The target is the rubrerythrin diiron-binding domain-containing protein from Candidatus Thorarchaeota.

Target sequence: MSGTSDSVKHMLNLALATALNDLEYYQRSLERTNNPEVRALLMVLEESEEDLIDRIEHMMIAGIVDAVLETKDSKARYEAPNENPFEFASPFASSLQFQRWSICNETLERSLKAYSFYLSIAARAKSEVVSALLLYLANVKSRHIARLRRVCESFDQ

Starting minibinder sequence: MRRYFRELFKKISKEDRELLREALDEGNSKAIYRILVIAPDKPASSFSESSVSEEDLEIFKEFLDANGMTLEEFIEIVLEELDEVE

Predicted complex (target, then binder):
Amino acid sequence: MSGTSDSVKHMLNLALATALNDLEYYQRSLERTNNPEVRALLMVLEESEEDLIDRIEHMMIAGIVDAVLETKDSKARYEAPNENPFEFASPFASSLQFQRWSICNETLERSLKAYSFYLSIAARAKSEVVSALLLYLANVKSRHIARLRRVCESFDQ
Amino acid sequence: MRRYFRELFKKISKEDRELLREALDEGNSKAIYRILVIAPDKPASSFSESSVSEEDLEIFKEFLDANGMTLEEFIEIVLEELDEVE
């Protein structure tokens, strides 16, 4: 009976480590900037990553039954993220405009990598339950990417 | 992911830390992955037996890429956290 529990924990360890790596990146980036728009984005991303970590940790504690119920609620609406990078509008943009463009694309690229990784381990999972849990995490990440895009798009308004 | 390692290292024995350090020094991807990811809650003990498949190593490579690091950078981070426990 050992393979199912180990397989779930194995994949959730990878997801947790990845989410913690992104959280640490956002926290370090917050320490290095005074730009209010960059800080606003990073705070949204920090909150999003903390939410993701909480969900992963809950899955580790709650076991298969509760995890299945949680993924069942989220499967109805599955939408791949928009991967297009944000365009830099002008070579004459201010230092502040460059800073926000730079962080928007850096965080988008990072978030897309995490999304793609969750999809990859979902596709490799041998259990339908484990695959569903990982697809749920990919969907959560996709919604966080949509939020990231809305914040970054607001900078141009 | 330094927090992930700090939590893990609170749980592992001196003997297991020595085995991990040896694997890190040798760049032994299978042993590193087994100790840190597959079976972090279990004693690494004197057994070098590994249930790490080639598919697991492919996943490990993808994990490293997704986290923006090479194996060498990953090893450096783990060694830094391991040194802080000692």

All structures here are computed rather than measured, as is every judgment that a substitution strengthens, weakens or preserves binding.

Candidate 1 is D56L, in the binder's fourth helix, where Asp56 only grazes target His10. The calculations indicate that D56L strongly disfavors complex formation. Leu56 finds no lasting partner. Binder Lys42 gains a salt bridge to target Asp6, but binder Arg3 leaves target Leu20 and binder Glu58 loses its salt bridge to target Arg124. So marginal a position does not readily explain a loss this large. The starting design remains the current lead.

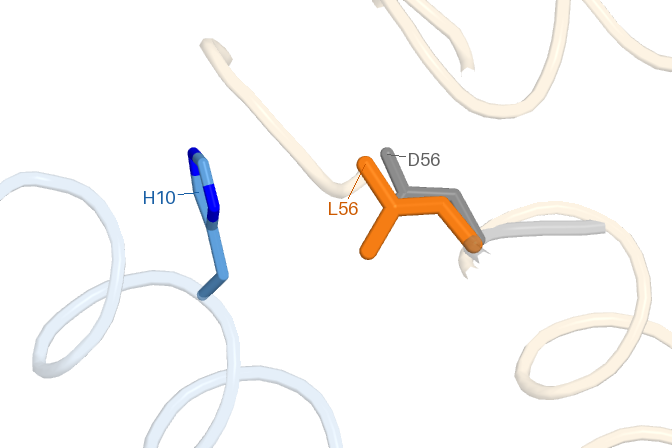
D56L near target His10, with the old side chain in gray, the new one in orange and target residues in blue. Only one of the repeated predictions is pictured each time, with dashes for its possible hydrogen bonds; the text follows the consensus of the predictions, so the two can differ.

Candidate 2 is Y4Q+N67S. Tyr4, in the first helix, rests against target Ala17 and Leu20, while Asn67, in the fourth, packs against and hydrogen-bonds to target Thr18 and Asn21. Applied to this binder, the pair yields a much looser predicted complex. Gln4 reaches the same residues with less nonpolar surface. Ser67 makes backbone-mediated hydrogen bonds with target Asn21 and Arg110 but gives up Thr18. Either substitution could be responsible, and neither is kept.

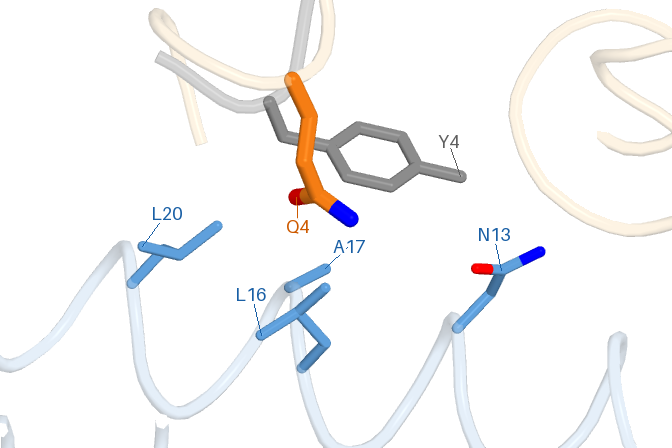
Y4Q beside target Asn13, Leu16, Ala17 and Leu20.

Candidate 3 is D41A+K42L. Asp41, ending the third helix, forms a salt bridge with target Lys9, and Lys42, in the following loop, has no stable partner. The computed consequence for complex formation is a gain. Ala41 packs against target Lys9 and His10, and Leu42 against target Asp6. Binder Met1, Val37 and Ala66 also add contacts, though the Glu58 salt bridge disappears. Exposed salt bridges are often worth little, so closer packing may more than repay their loss, but this comparison cannot separate the two substitutions. D41A+K42L becomes the current lead.

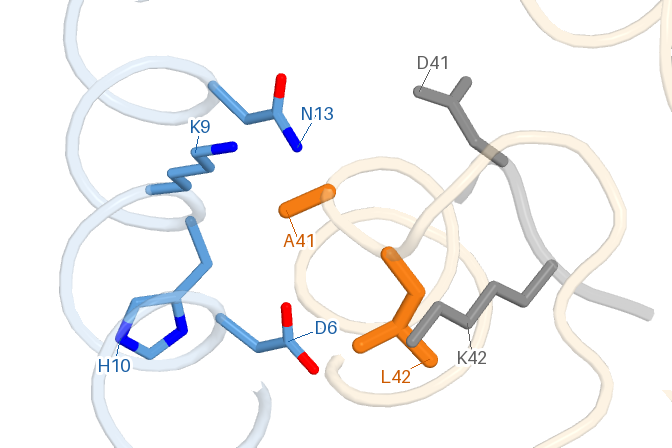
D41A+K42L with target Asp6, Lys9, His10 and Asn13, the old binder superimposed on the new pose.

Candidate 4 is L42R+N67Q. Leu42 lies against target Asp6, and Asn67 both packs and hydrogen-bonds with target Thr18 and Asn21. The pair is predicted to render the binder less potent. Arg42 forms a salt bridge with Asp6, while Gln67 keeps both hydrogen bonds but stops packing against Asn21. Binder Tyr33 also loses its hydrogen bond to target His10. The longer amide may fit less snugly, although the arginine could share the blame. The current lead is unchanged.

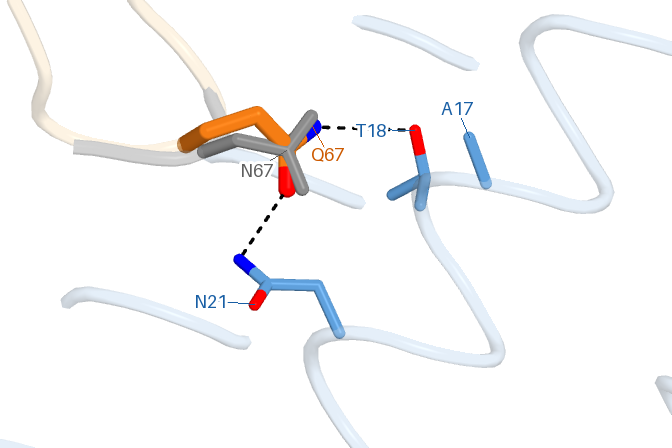
N67Q beside target Ala17, Thr18 and Asn21.

Candidate 5 is A66W. Ala66, in the fourth helix, sits against target Lys113 and Phe117. Judged against the current lead, A66W confers greatly diminished predicted binding. No reliable pose emerges, so there are no new contacts to interpret. A space that suits a methyl group probably cannot hold an indole ring. Ala66 stays.

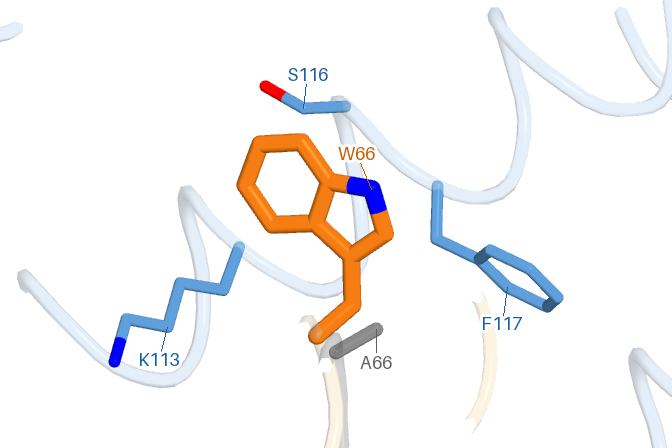
A66W near target Lys113, Ser116 and Phe117.

Candidate 6 is V37F. Val37, in the third helix, touches target His10 and Leu14 and has a backbone hydrogen bond with target Asn13. Predicted affinity improves over the current lead. Phe37 keeps the hydrogen bond and packs against Asn13 and Leu14, and binder Arg3 gains a salt bridge to target Glu57. The broad ring likely covers this stretch of target helix more fully than valine can. V37F joins D41A+K42L in the current lead.

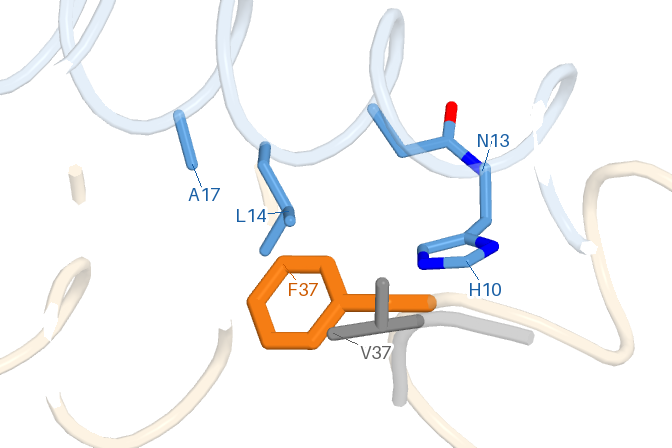
V37F among target His10, Asn13, Leu14 and Ala17.

Candidate 7 is M1N+I38T. The N-terminal Met1 packs against target Ala17 and Asn21, with a backbone hydrogen bond to target Glu24, and Ile38, in the third helix, contacts target His10. In the calculations, the pair strongly disfavors complex formation. Asn1 touches Asn21 and Glu24 but loses Ala17 and the hydrogen bond, and Thr38 has no consistent contact. The salt bridge from binder Arg3 also goes. Both substitutions trade a nonpolar side chain for a smaller polar one, which plausibly thins the packing. Neither is carried forward.

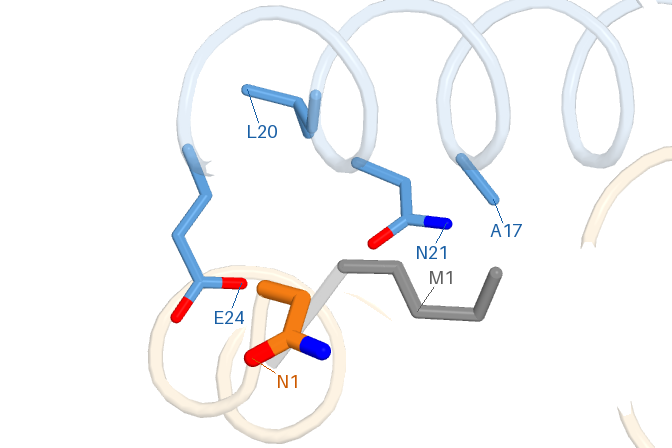
M1N with target Ala17, Leu20, Asn21 and Glu24.

Candidate 8 is E62G. Glu62, in the fourth helix, packs against target Phe117, hydrogen-bonds to target Ser120 and forms a salt bridge with target Arg124. E62G yields a binder predicted to be roughly equivalent to the current lead. Gly62 retains only a glancing contact with Phe117. The glutamate's interactions apparently add little net benefit, perhaps because water solvates these groups about as well, or because binder Glu55 and Glu58 can also pair with Arg124. The current lead keeps Glu62.

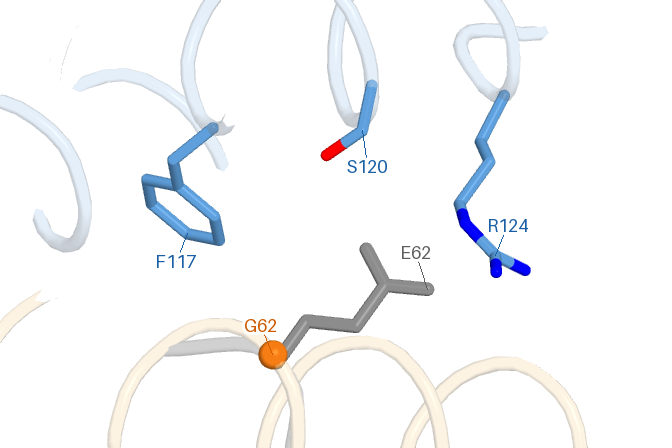
E62G opposite target Phe117, Ser120 and Arg124.

Candidate 9 is Y4V+E55R. In the current lead, Tyr4 covers target Asn13, Leu16 and Ala17, and Glu55, in the fourth helix, packs and forms a salt bridge with target Arg124. The modelled consequence for complex formation is a large loss. Val4 touches Ala17 and target Leu20 but no longer Asn13 or Leu16, and Arg55 brings a positive charge close to Arg124. Reduced coverage and charge repulsion are both plausible causes, and their shares are unknown. The pair is dropped.

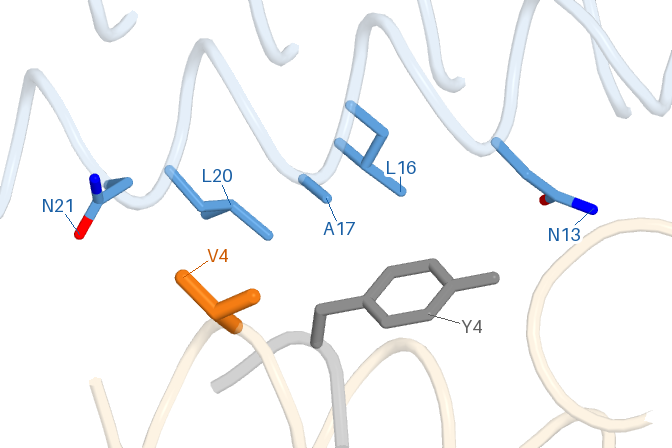
Y4V beside target Asn13, Leu16, Ala17, Leu20 and Asn21.

Candidate 10 is M1R+F37M. Met1 contacts target Ala17, Asn21 and Glu24, and Phe37 lies over target Asn13 and Leu14. Together the substitutions are expected to render the binder far less potent. Arg1 settles on no partner, even though the target's acidic Glu24 was within reach of the methionine backbone. Met37 packs against target His10 and Leu14, losing both packing and hydrogen bonding with Asn13. The result fits a preference for a nonpolar residue at position 1 and a ring at 37, without isolating either. The current lead stands.

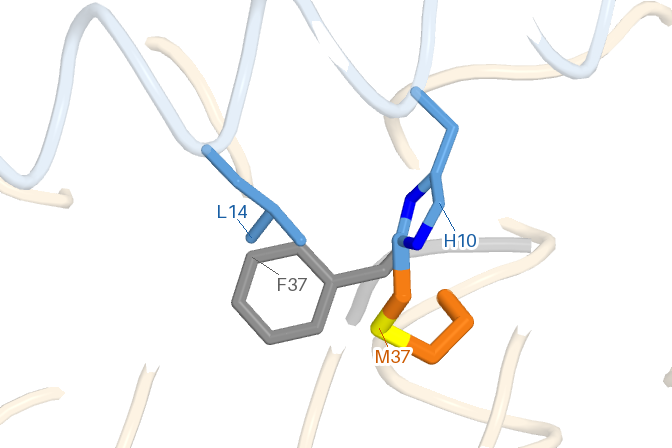
F37M with target His10 and Leu14, the old binder superimposed on the new pose.

Candidate 11 is L42K, which restores the starting residue at a loop position where Leu42 now has no persistent target contact. Judged against the current lead, L42K confers essentially no change in predicted binding. Lys42 lies against target Asp6. Leucine thus seems dispensable, which points indirectly to D41A as the more useful half of candidate 3, although Phe37 was absent then. Leu42 is retained.

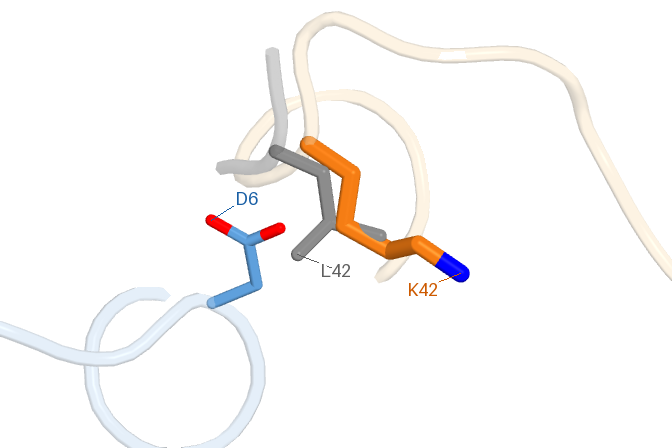
L42K next to target Asp6.

Candidate 12 is P40V. Pro40, late in the third helix, only brushes target Asn13. Predicted affinity declines sharply from the current lead. Val40 makes faint contact with Asn13 and target Leu14, and the surrounding interface shifts. Binder Tyr4, Phe37 and Ala41 gain contacts, but Met1 leaves target Ala17 and Arg3 loses both target Leu20 and Glu57. Proline restricts the backbone, so its value may lie in shaping this segment, something its own contacts would not reveal. Pro40 stays.

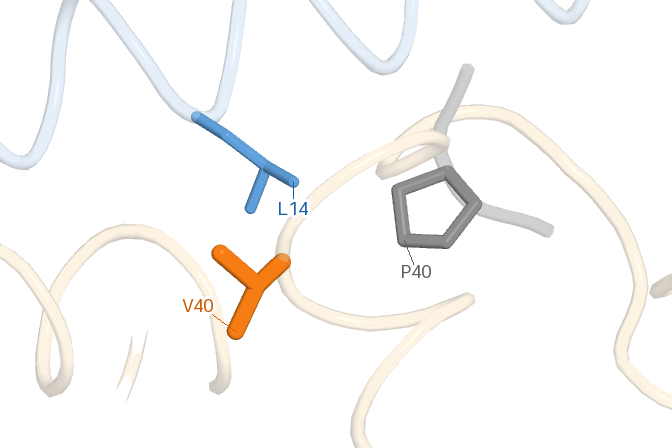
P40V near target Leu14, the old binder superimposed on the new pose.

Candidate 13 is E62W, replacing the glutamate that engages target Phe117, Ser120 and Arg124. The calculations indicate that E62W is about neutral toward complex formation. Trp62 packs against all three residues without the hydrogen bond or salt bridge, while binder Ile59 loses touch with Arg124. With glycine, glutamate and tryptophan faring alike, this position probably has room to spare and contributes little. The current lead is unchanged.

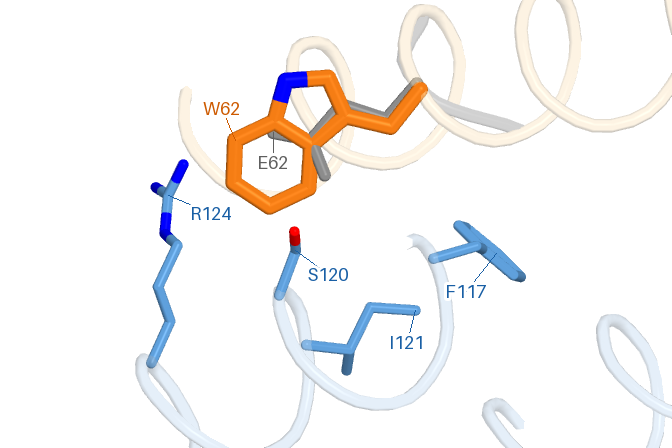
E62W opposite target Phe117, Ser120, Ile121 and Arg124.

Candidate 14 is Y4N, removing the ring that spans target Asn13, Leu16 and Ala17. Applied alone, it yields a looser modelled complex. Asn4 contacts target Glu24 instead. Binder Phe5 moves onto target Ala17 and Asn21, Met1 loses its contacts, and binder Glu7 approaches the like-charged target Glu57. This substitution isolates position 4 and suggests that the large ring both covers the target helix and holds the binder's N-terminus in place. Tyr4 is kept.

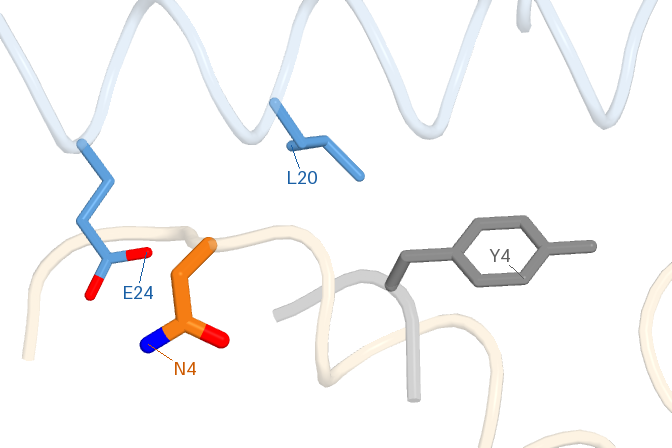
Y4N with target Leu20 and Glu24, the old binder superimposed on the new pose.

Candidate 15 is I59Y. Ile59, in the fourth helix, leans against target Arg124. The computed consequence for complex formation is no appreciable difference. Tyr59 keeps that contact and extends to target Met11 and Ile121. The added surface brings no evident benefit, possibly because accommodating the ring costs as much as it returns. Ile59 remains in the current lead.

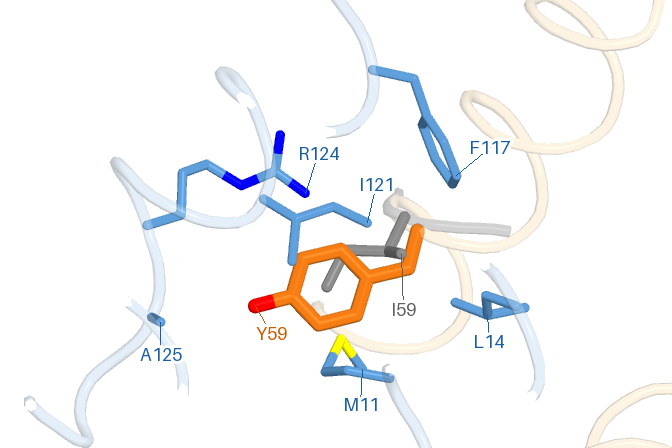
I59Y among target Met11, Leu14, Phe117, Ile121, Arg124 and Ala125.

Candidate 16 is Y4H+F63Y. Tyr4 packs against target Asn13, Leu16 and Ala17, and Phe63, in the fourth helix, sits among target Leu14, Ala17 and Phe117. The pair is predicted to render the binder less potent. His4 keeps all of the tyrosine's partners and adds target Leu20, and Tyr63 keeps those of the phenylalanine, so the contacts alone do not explain the decline. A smaller, more polar ring at position 4 or a hydroxyl in the nonpolar site at 63 could each be costly. Neither is adopted.

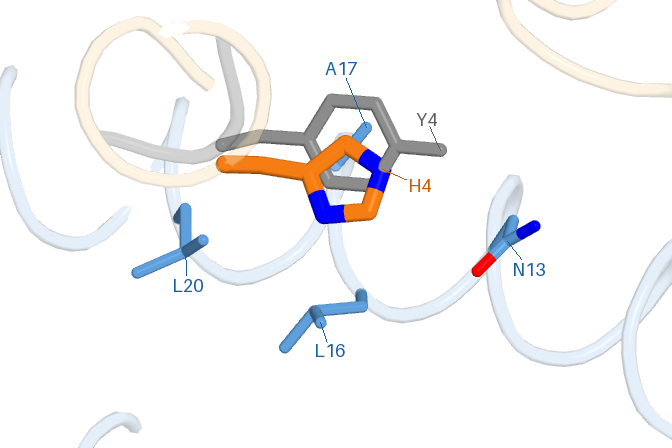
Y4H beside target Asn13, Leu16, Ala17 and Leu20.

The best design overall is candidate 6, carrying V37F+D41A+K42L. It is predicted to bind much better than the starting design, and its interface is modelled with confidence.

Final sequence: MRRYFRELFKKISKEDRELLREALDEGNSKAIYRILFIAPALPASSFSESSVSEEDLEIFKEFLDANGMTLEEFIEIVLEELDEVE

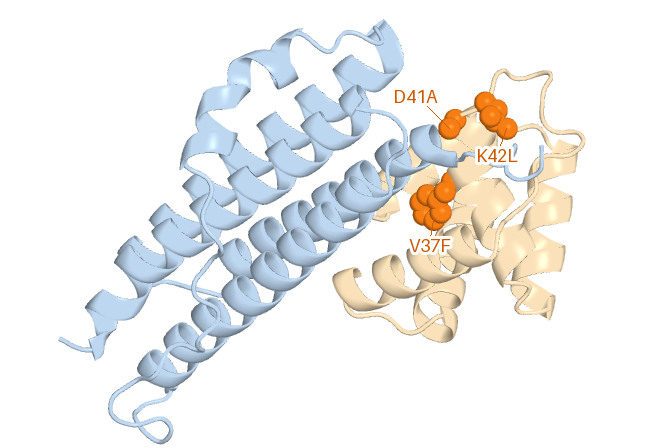
The whole final complex, with the target in pale blue, the binder in pale orange and the side chains of V37F+D41A+K42L as orange spheres.

For this target, the predictions favor close, largely nonpolar packing along its helix from Lys9 to Glu24 and against its Phe117. The clearest preferences are for large aromatic rings at binder positions 37 and 4, with phenylalanine over target Asn13 and Leu14 and tyrosine over target Asn13, Leu16 and Ala17. They also favor keeping binder Ala66 small against target Lys113 and Phe117, and retaining Pro40 and Asp56 despite their minimal contacts.

Support for other binder positions comes from paired substitutions and is less certain. It points to a small, uncharged Ala41 against target Lys9 and His10, to nonpolar Met1, Ile38 and Phe63, to the short amide of Asn67 at target Thr18 and Asn21, and to an acidic Glu55 facing target Arg124. Binder positions 42, 59 and 62 tolerate the single substitutions tried, with no predicted gain from the larger rings at 59 or 62. The calculations argue against bulk at position 66, smaller side chains at position 4 and, more tentatively, polar replacements for the nonpolar packing residues or a positive charge beside target Arg124.